# Nanobody designs against acyl-CoA thioesterase

Target, acyl-CoA thioesterase: MNTFTKNIVVTQNNLDQLNHVNNVQYVQWVQDIAEQHWYKETTEAIRSTYFWVMINHYIEYKKEAKLGETIIVTTYVKETKGVKSTRIVEFSNLEDTLLAKSTTQWCFIDAKSKRPIRIPKDIAQIFS

Starting nanobody, numbered sequentially along the chain: EVQLVESGGGLVQAGGSLRLSCVASGINAYPTRLAWYRQPPGNERDWVATIVFDLTKYADSVKGRFTVSRDNAKNTLYLQMNSLEPEDTATYYCWDRARKIWGQGTLVTVSS

In silico complex, binder last:
């Protein structure tokens, strides 16, 4: 299973009125890490040929995070089926406690035709 | 396929030291995020320490006595345990949360 991990230190700009990381901020981080993982594993030729469109996003908020905390973000593709891919993003602290968990579904698009296309075997294997 | 194998457990007297190893195999790249857990006899697994890249964090019960380190060239995570106490008696596990893989565990017994 191909995983991608990064860490984020919580800053003032990430906080809501209760001084916890804003729920919308997690949604932005989900988008960011999915894109980063895609760019890390693919060539410019692949990225000019194909792109992804998010179909839906389910996110659970389990525990708050506060200013100065380090959040560990880990992502992987759980399942690839036809034209769709299911991605997991997990947010945790340094004590190995889950803070939030995101599940997204993505549709694979041919850039030329603008239509959904079956995910090629070589691309599916990168993230498997 | 990723596998984690712990070693270095054994019997040691209180006040002594042990170094545990967790070797990761079946991967082209060393896991960036690993943790140590321990399970005392008859109890649940407790978090001991985390390493993510070069960041470390320790449970309060082991802070100052235990140190994690790793050798990326050997795909190995270490847990240096000093000033051991009978309460440190447990099976110690290496955990890769990203891949959801546990090692088999290594038993540490600390006698008084």
């Amino acid at each position: 299973m191909n995983t991608f991990t990064k860490n984020i230190v919580v800053t003032q700009n990430n906080l809501d009125q209760l001084n916890h990381v804003n729920n919308v901020q997690y949604v932005q981080w989900v988008q960011d890490i999915a894109e980063q993982h895609w760019y890390k594993e693919t060539t410019e030729a692949i990225r000019s040929t194909y792109f992804w469109v998010m179909i839906n996003h389910y996110i659970e908020y389990k525990k708050e995070a506060k200013l100065g905390e380090t959040i560990i973000v880990t992502t992987y593709v759980k399942e690839t089926k036809g034209v769709k891919s299911t991605r997991i993003v997990e947010f945790s602290n340094l004590e190995d406690t889950l803070l939030a968990k995101s599940t997204t579904q993505w549709c694979f698009i041919d850039a030329k035709s603008k239509r959904p296309i079956r995910i090629p075997k070589d691309i599916a294997q990168i993230f498997s | 396929e990723v596998q984690l194998v712990e070693s270095g457990g054994g019997l040691v007297q209180a006040g002594g030291s042990l170094r545990l190893s967790c070797v990761a195999s079946g991967i082209n790249a060393y896991p960036t995020r690993l943790a140590w857990y321990r399970q005392p006899p008859g109890n649940e697994r407790d978090w001991v320490a985390t390493i993510v890249f070069d960041l470390t964090k320790y449970a309060d019960s082991v802070k100052g006595r235990f140190t994690v380190s790793r050798d990326n060239a050997k795909n190995t995570l270490y847990l240096q345990m000093n000033s051991l106490e009978p309460e440190d008696t447990a099976t110690y596990y290496c955990w890769d949360r990203a891949r959801k893989i546990w090692g088999q565990g290594t038993l540490v017994t600390v006698s008084s």

Every structure here is computed, and every verdict on binding is a prediction drawn from the modelled interface, not a measurement.

## Design 1: Pro31→Asp

Does Pro31→Asp in CDR1 make the nanobody a better predicted binder?

Result: Yes, and this design becomes the parent. Proline makes no steady contact, whereas Asp31 forms a backbone hydrogen bond to target Thr5. Removing proline's rigid ring may let the loop settle. Elsewhere, binder Leu55 gains contact with target Asn7, and binder Arg97 a salt bridge to target Glu90.

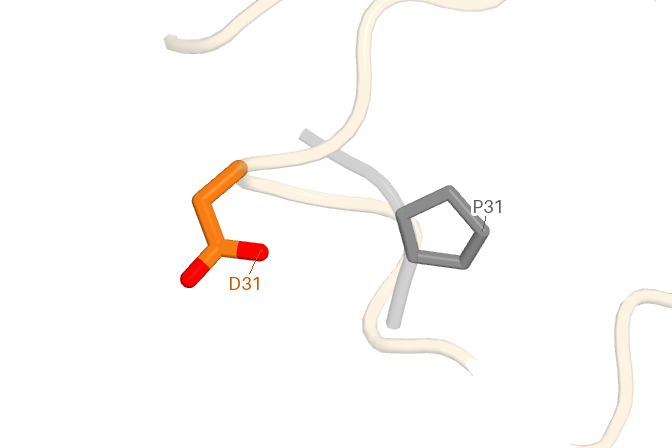
Pro31→Asp, old binder overlaid on the new pose, with old side chain gray and new orange; target residues, blue in close-ups, are too distant to appear. In every panel, a dashed line is a polar contact in that particular model; the description keeps to bonds found in a majority of the models.

## Design 2: Asp31→Thr

What is the predicted binding outcome of Asp31→Thr?

Result: No meaningful shift, so the parent stays. Threonine keeps the backbone hydrogen bond to target Thr5, suggesting that aspartate's charge is dispensable.

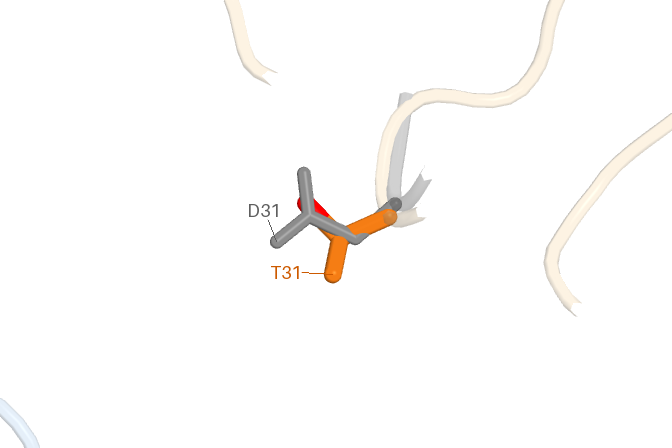
Asp31→Thr, with no target residue near enough to draw.

## Design 3: Lys57→Arg

Does Lys57→Arg in CDR2 affect how the nanobody binds?

Result: It seems to: predicted binding weakens sharply, and the change is dropped. Lysine rests against target Leu94 and Glu95. Arginine keeps the Leu94 contact and forms a salt bridge with Glu95, so the contacts do not explain the loss.

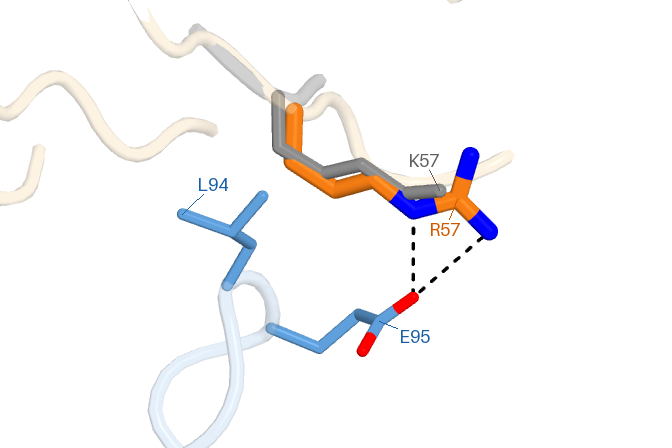
Lys57→Arg beside target Leu94 and Glu95.

## Design 4: Leu55→Lys

Would Leu55→Lys in CDR2 count as affinity maturation?

Result: No, it severely erodes predicted affinity, and Leu55 stays. Leucine lies against target Asn7 and Leu94, while lysine retains only Leu94. The binder also loses polar links to target Met1, Thr5 and Glu90. A charged side chain in this nonpolar role may unsettle the wider interface.

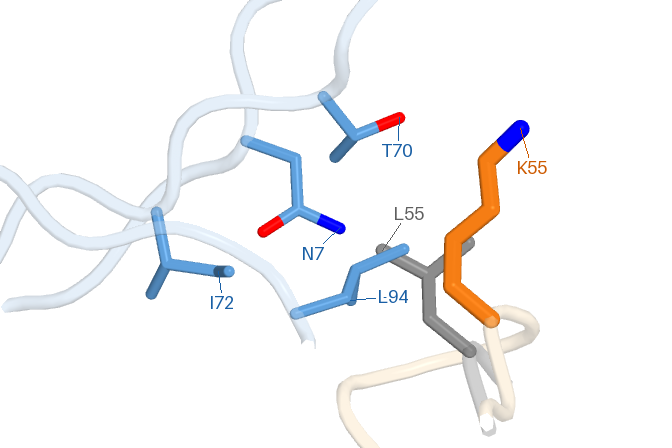
Leu55→Lys with target Asn7, Thr70, Ile72 and Leu94.

## Design 5: Asp31→Ser and Arg97→Lys

Do Asp31→Ser and, in CDR3, Arg97→Lys make a better predicted binder?

Result: No, a worse one, and neither is kept. Ser31 only grazes target Thr5, without the backbone hydrogen bond. Arg97 forms salt bridges to target Glu90 and Asp96, hydrogen-bonds to the Asp96 backbone and touches Ser92 and Leu98. Lysine retains only packing and a salt bridge with Asp96. Either change could be responsible.

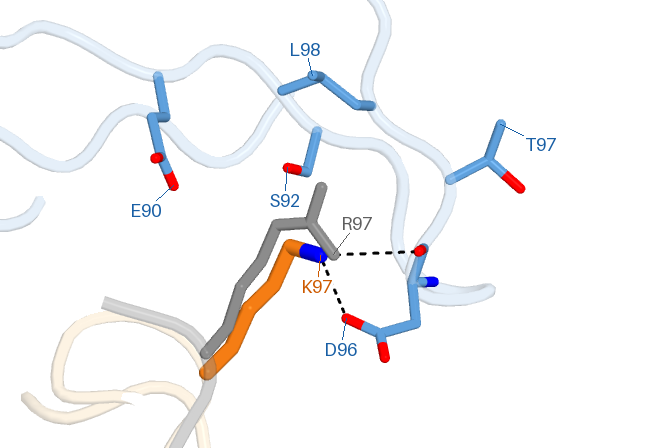
Arg97→Lys with target Glu90, Ser92, Asp96, Thr97 and Leu98.

## Design 6: Arg97→Tyr

What is the modelled effect of Arg97→Tyr on binding?

Result: A reduction, so the parent stands. Tyrosine touches target Asp96 but makes neither salt bridge, and binder Trp95 loses its hydrogen bond to Asp96. This acidic patch probably favors arginine's positive charge and multiple hydrogen-bond donors.

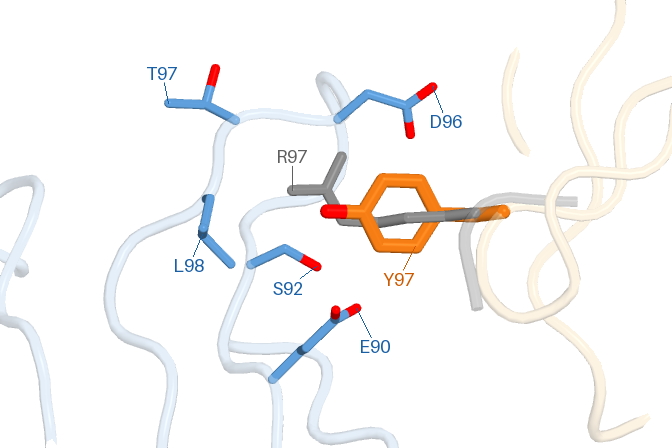
Arg97→Tyr with target Glu90, Ser92, Asp96, Thr97 and Leu98.

## Design 7: Lys57→Ala and Lys100→Arg

Do Lys57→Ala and, in CDR3, Lys100→Arg together affect binding?

Result: They seem to: predicted binding improves, making this the new parent. Ala57 keeps contact with target Leu94 and gives up Glu95. Arg100 preserves the salt bridge to target Glu90, though it sits near the like-charged target Lys101. A small residue may fit position 57 better, but this design alone cannot separate the changes.

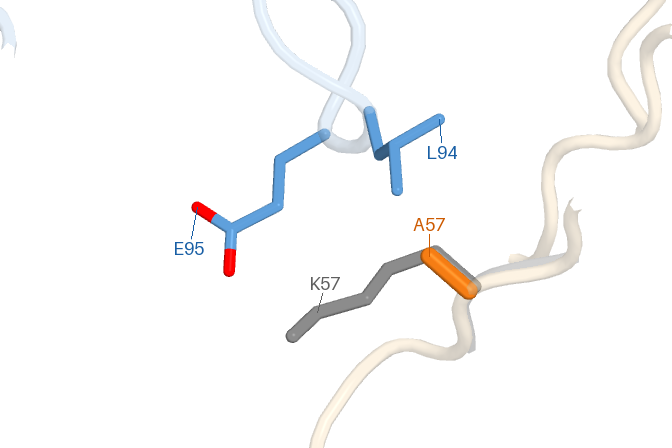
Lys57→Ala beside target Leu94 and Glu95.

## Design 8: Leu55→Trp and Arg100→Tyr

Would Leu55→Trp with Arg100→Tyr be expected to mature affinity?

Result: No, predicted affinity falls steeply, and both are discarded. The complex has no reliable modelled arrangement. Tryptophan may be too large for leucine's place against target Asn7, and tyrosine cannot form the salt bridge to target Glu90, but their effects cannot be separated.

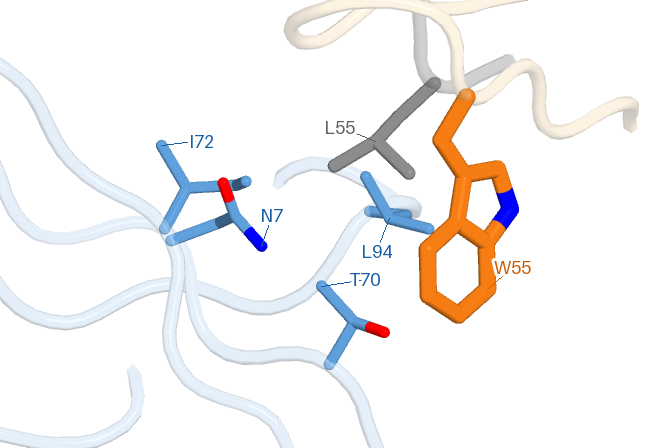
Leu55→Trp, overlaid on the parent's pose, with target Asn7, Thr70, Ile72 and Leu94.

## Design 9: Arg99→Ser

Does Arg99→Ser in CDR3 make a better predicted binder?

Result: No, a far worse one, and Arg99 stays. Arginine lies against target Met1 and Thr3, hydrogen-bonding to Thr3 and the Met1 backbone. Serine merely brushes Met1 and is probably too short to hold the target's N-terminal end.

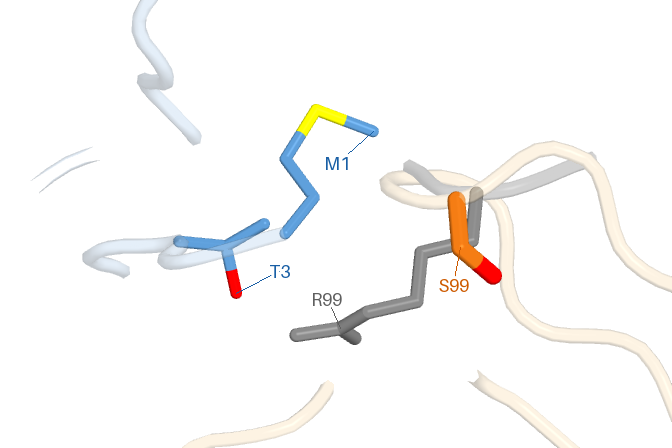
Arg99→Ser beside target Met1 and Thr3.

## Design 10: Ala98→Arg

What is the computed binding outcome of Ala98→Arg in CDR3?

Result: A large reduction, so the change is rejected. Alanine makes only glancing contact with target Met1, Thr3, Thr74 and Tyr76. With arginine, the binder's placement becomes uncertain, perhaps because a long, charged side chain has no room here.

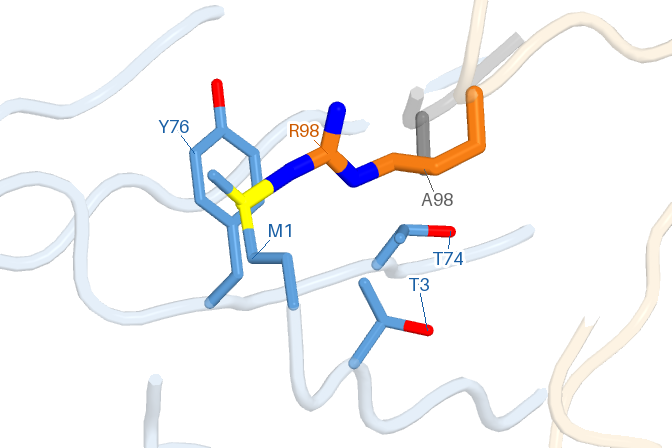
Ala98→Arg with target Met1, Thr3, Thr74 and Tyr76.

## Design 11: Arg33→Leu

Does Arg33→Leu in CDR1 affect binding to the target?

Result: It seems to: predicted binding improves, and this becomes the parent. Arginine touches target Ile72, hydrogen-bonds to Ser92 and the Asn93 backbone, and forms a salt bridge with Asp96. Leucine keeps only the Ile72 contact, so the contacts alone do not explain the gain. Possibly it suits that nonpolar neighbor and avoids the cost of burying a charge, while binder Arg97 still pairs with Asp96.

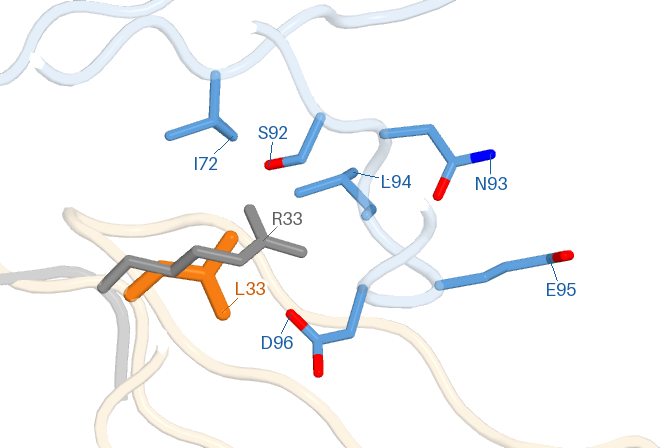
Arg33→Leu with target Ile72 and Ser92 through Asp96.

## Design 12: Arg99→Phe

Would Arg99→Phe count as an affinity-maturing change?

Result: No, it erodes predicted affinity and is not kept. Phenylalanine rests on target Met1 and Thr3 but hydrogen-bonds to neither. Together with the serine design, this suggests that position 99 needs both reach and hydrogen-bond donors.

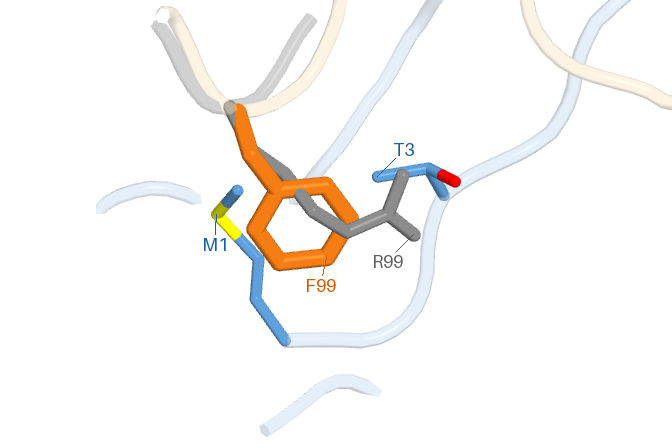
Arg99→Phe beside target Met1 and Thr3.

## Design 13: Thr50→Tyr

Does Thr50→Tyr in CDR2 make a better predicted binder?

Result: No, a much worse one, and Thr50 stays. Threonine nestles against target Leu94 and hydrogen-bonds to its backbone. Tyrosine yields no dependable binding geometry; its ring probably cannot fit so close to the target loop.

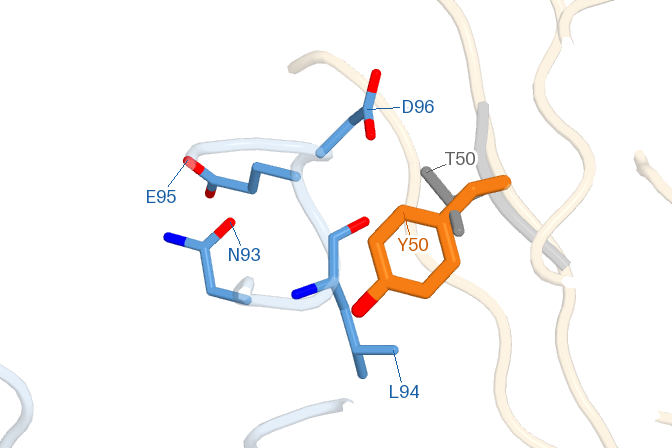
Thr50→Tyr, overlaid on the parent's pose, with target Asn93 through Asp96.

## Design 14: Thr50→Arg and Arg97→Asn

What is the predicted binding outcome of Thr50→Arg with Arg97→Asn?

Result: A large reduction, leaving the parent in place. The modelled docking is unreliable. Arg50 may crowd target Leu94, while neutral Asn97 cannot form the salt bridge to target Asp96. Either or both could cause the loss.

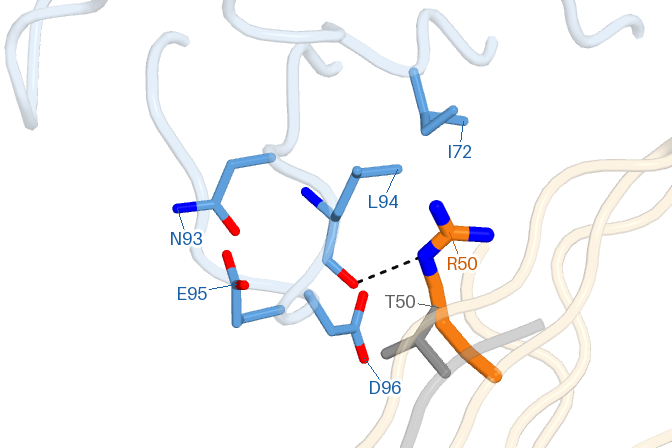
Thr50→Arg with target Ile72 and Asn93 through Asp96.

## Design 15: Ala98→Phe

Does Ala98→Phe affect how the nanobody binds?

Result: It seems to: predicted binding weakens greatly, and Ala98 stays. Phenylalanine replaces alanine's light contacts with packing against target Ile72 and Thr74, but neighboring binder Arg99 loses its hydrogen bond to the target Met1 backbone. As with arginine here, bulk may displace CDR3.

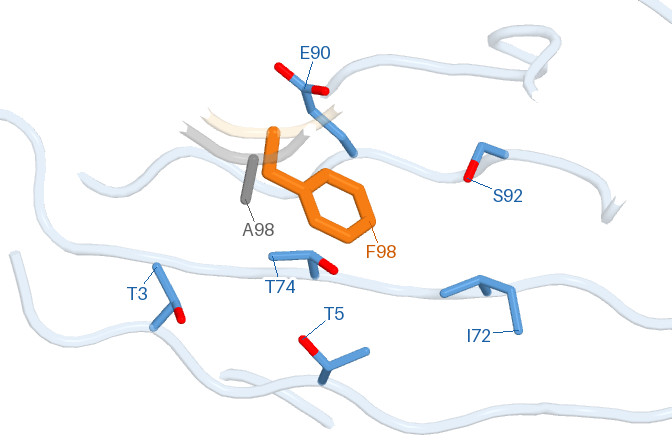
Ala98→Phe with target Thr3, Thr5, Ile72, Thr74, Glu90 and Ser92.

## Design 16: Arg100→Lys

Would Arg100→Lys be expected to mature affinity?

Result: No, predicted affinity stays flat, and the parent is retained. Both side chains form a salt bridge with target Glu90. This suggests that Lys57→Ala drove the gain in design 7, although the parent has since acquired Leu33.

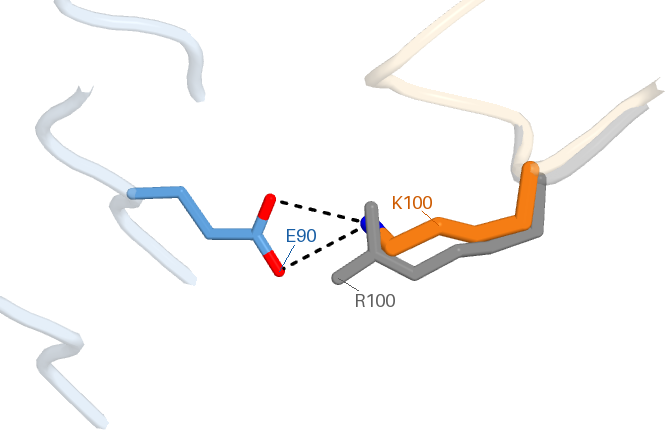
Arg100→Lys beside target Glu90.

## The best design

Design 11 is the best overall, carrying Pro31→Asp, Arg33→Leu, Lys57→Ala and Lys100→Arg. It is predicted to bind far better than the starting nanobody, with a confidently modelled interface.

Its sequence: EVQLVESGGGLVQAGGSLRLSCVASGINAYDTLLAWYRQPPGNERDWVATIVFDLTAYADSVKGRFTVSRDNAKNTLYLQMNSLEPEDTATYYCWDRARRIWGQGTLVTVSS

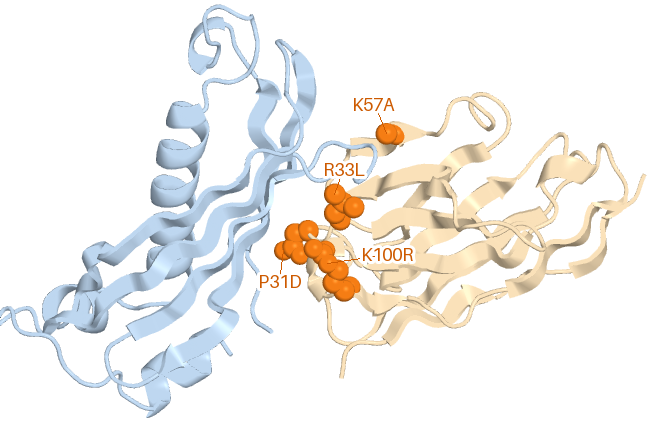
The final complex, target pale blue and binder pale orange, with side chains that differ from the start as orange spheres.

## What this target wants

The predictions favor a binder that grips the target's Leu94–Asp96 loop and the neighboring strands. Target Asp96 is a hub, held by binder Arg97 and by hydrogen bonds from Tyr37 and Trp95. Target Glu90 pairs equally well with arginine or lysine at binder position 100, and target Met1 and Thr3 suit the reach and hydrogen bonds of binder Arg99.

Elsewhere, the predictions favor compact, uncharged side chains: binder Leu33 and Val52 against target Ile72, and binder Thr50, Leu55 and Ala57 around target Leu94. Aspartate or threonine at binder position 31 supports the backbone hydrogen bond to target Thr5.

They disfavor bulk at binder positions 50 and 98, lysine at 55, arginine at 57, and the replacements tried for Arg97 and Arg99. An added salt bridge or extra packing does not by itself improve predicted binding.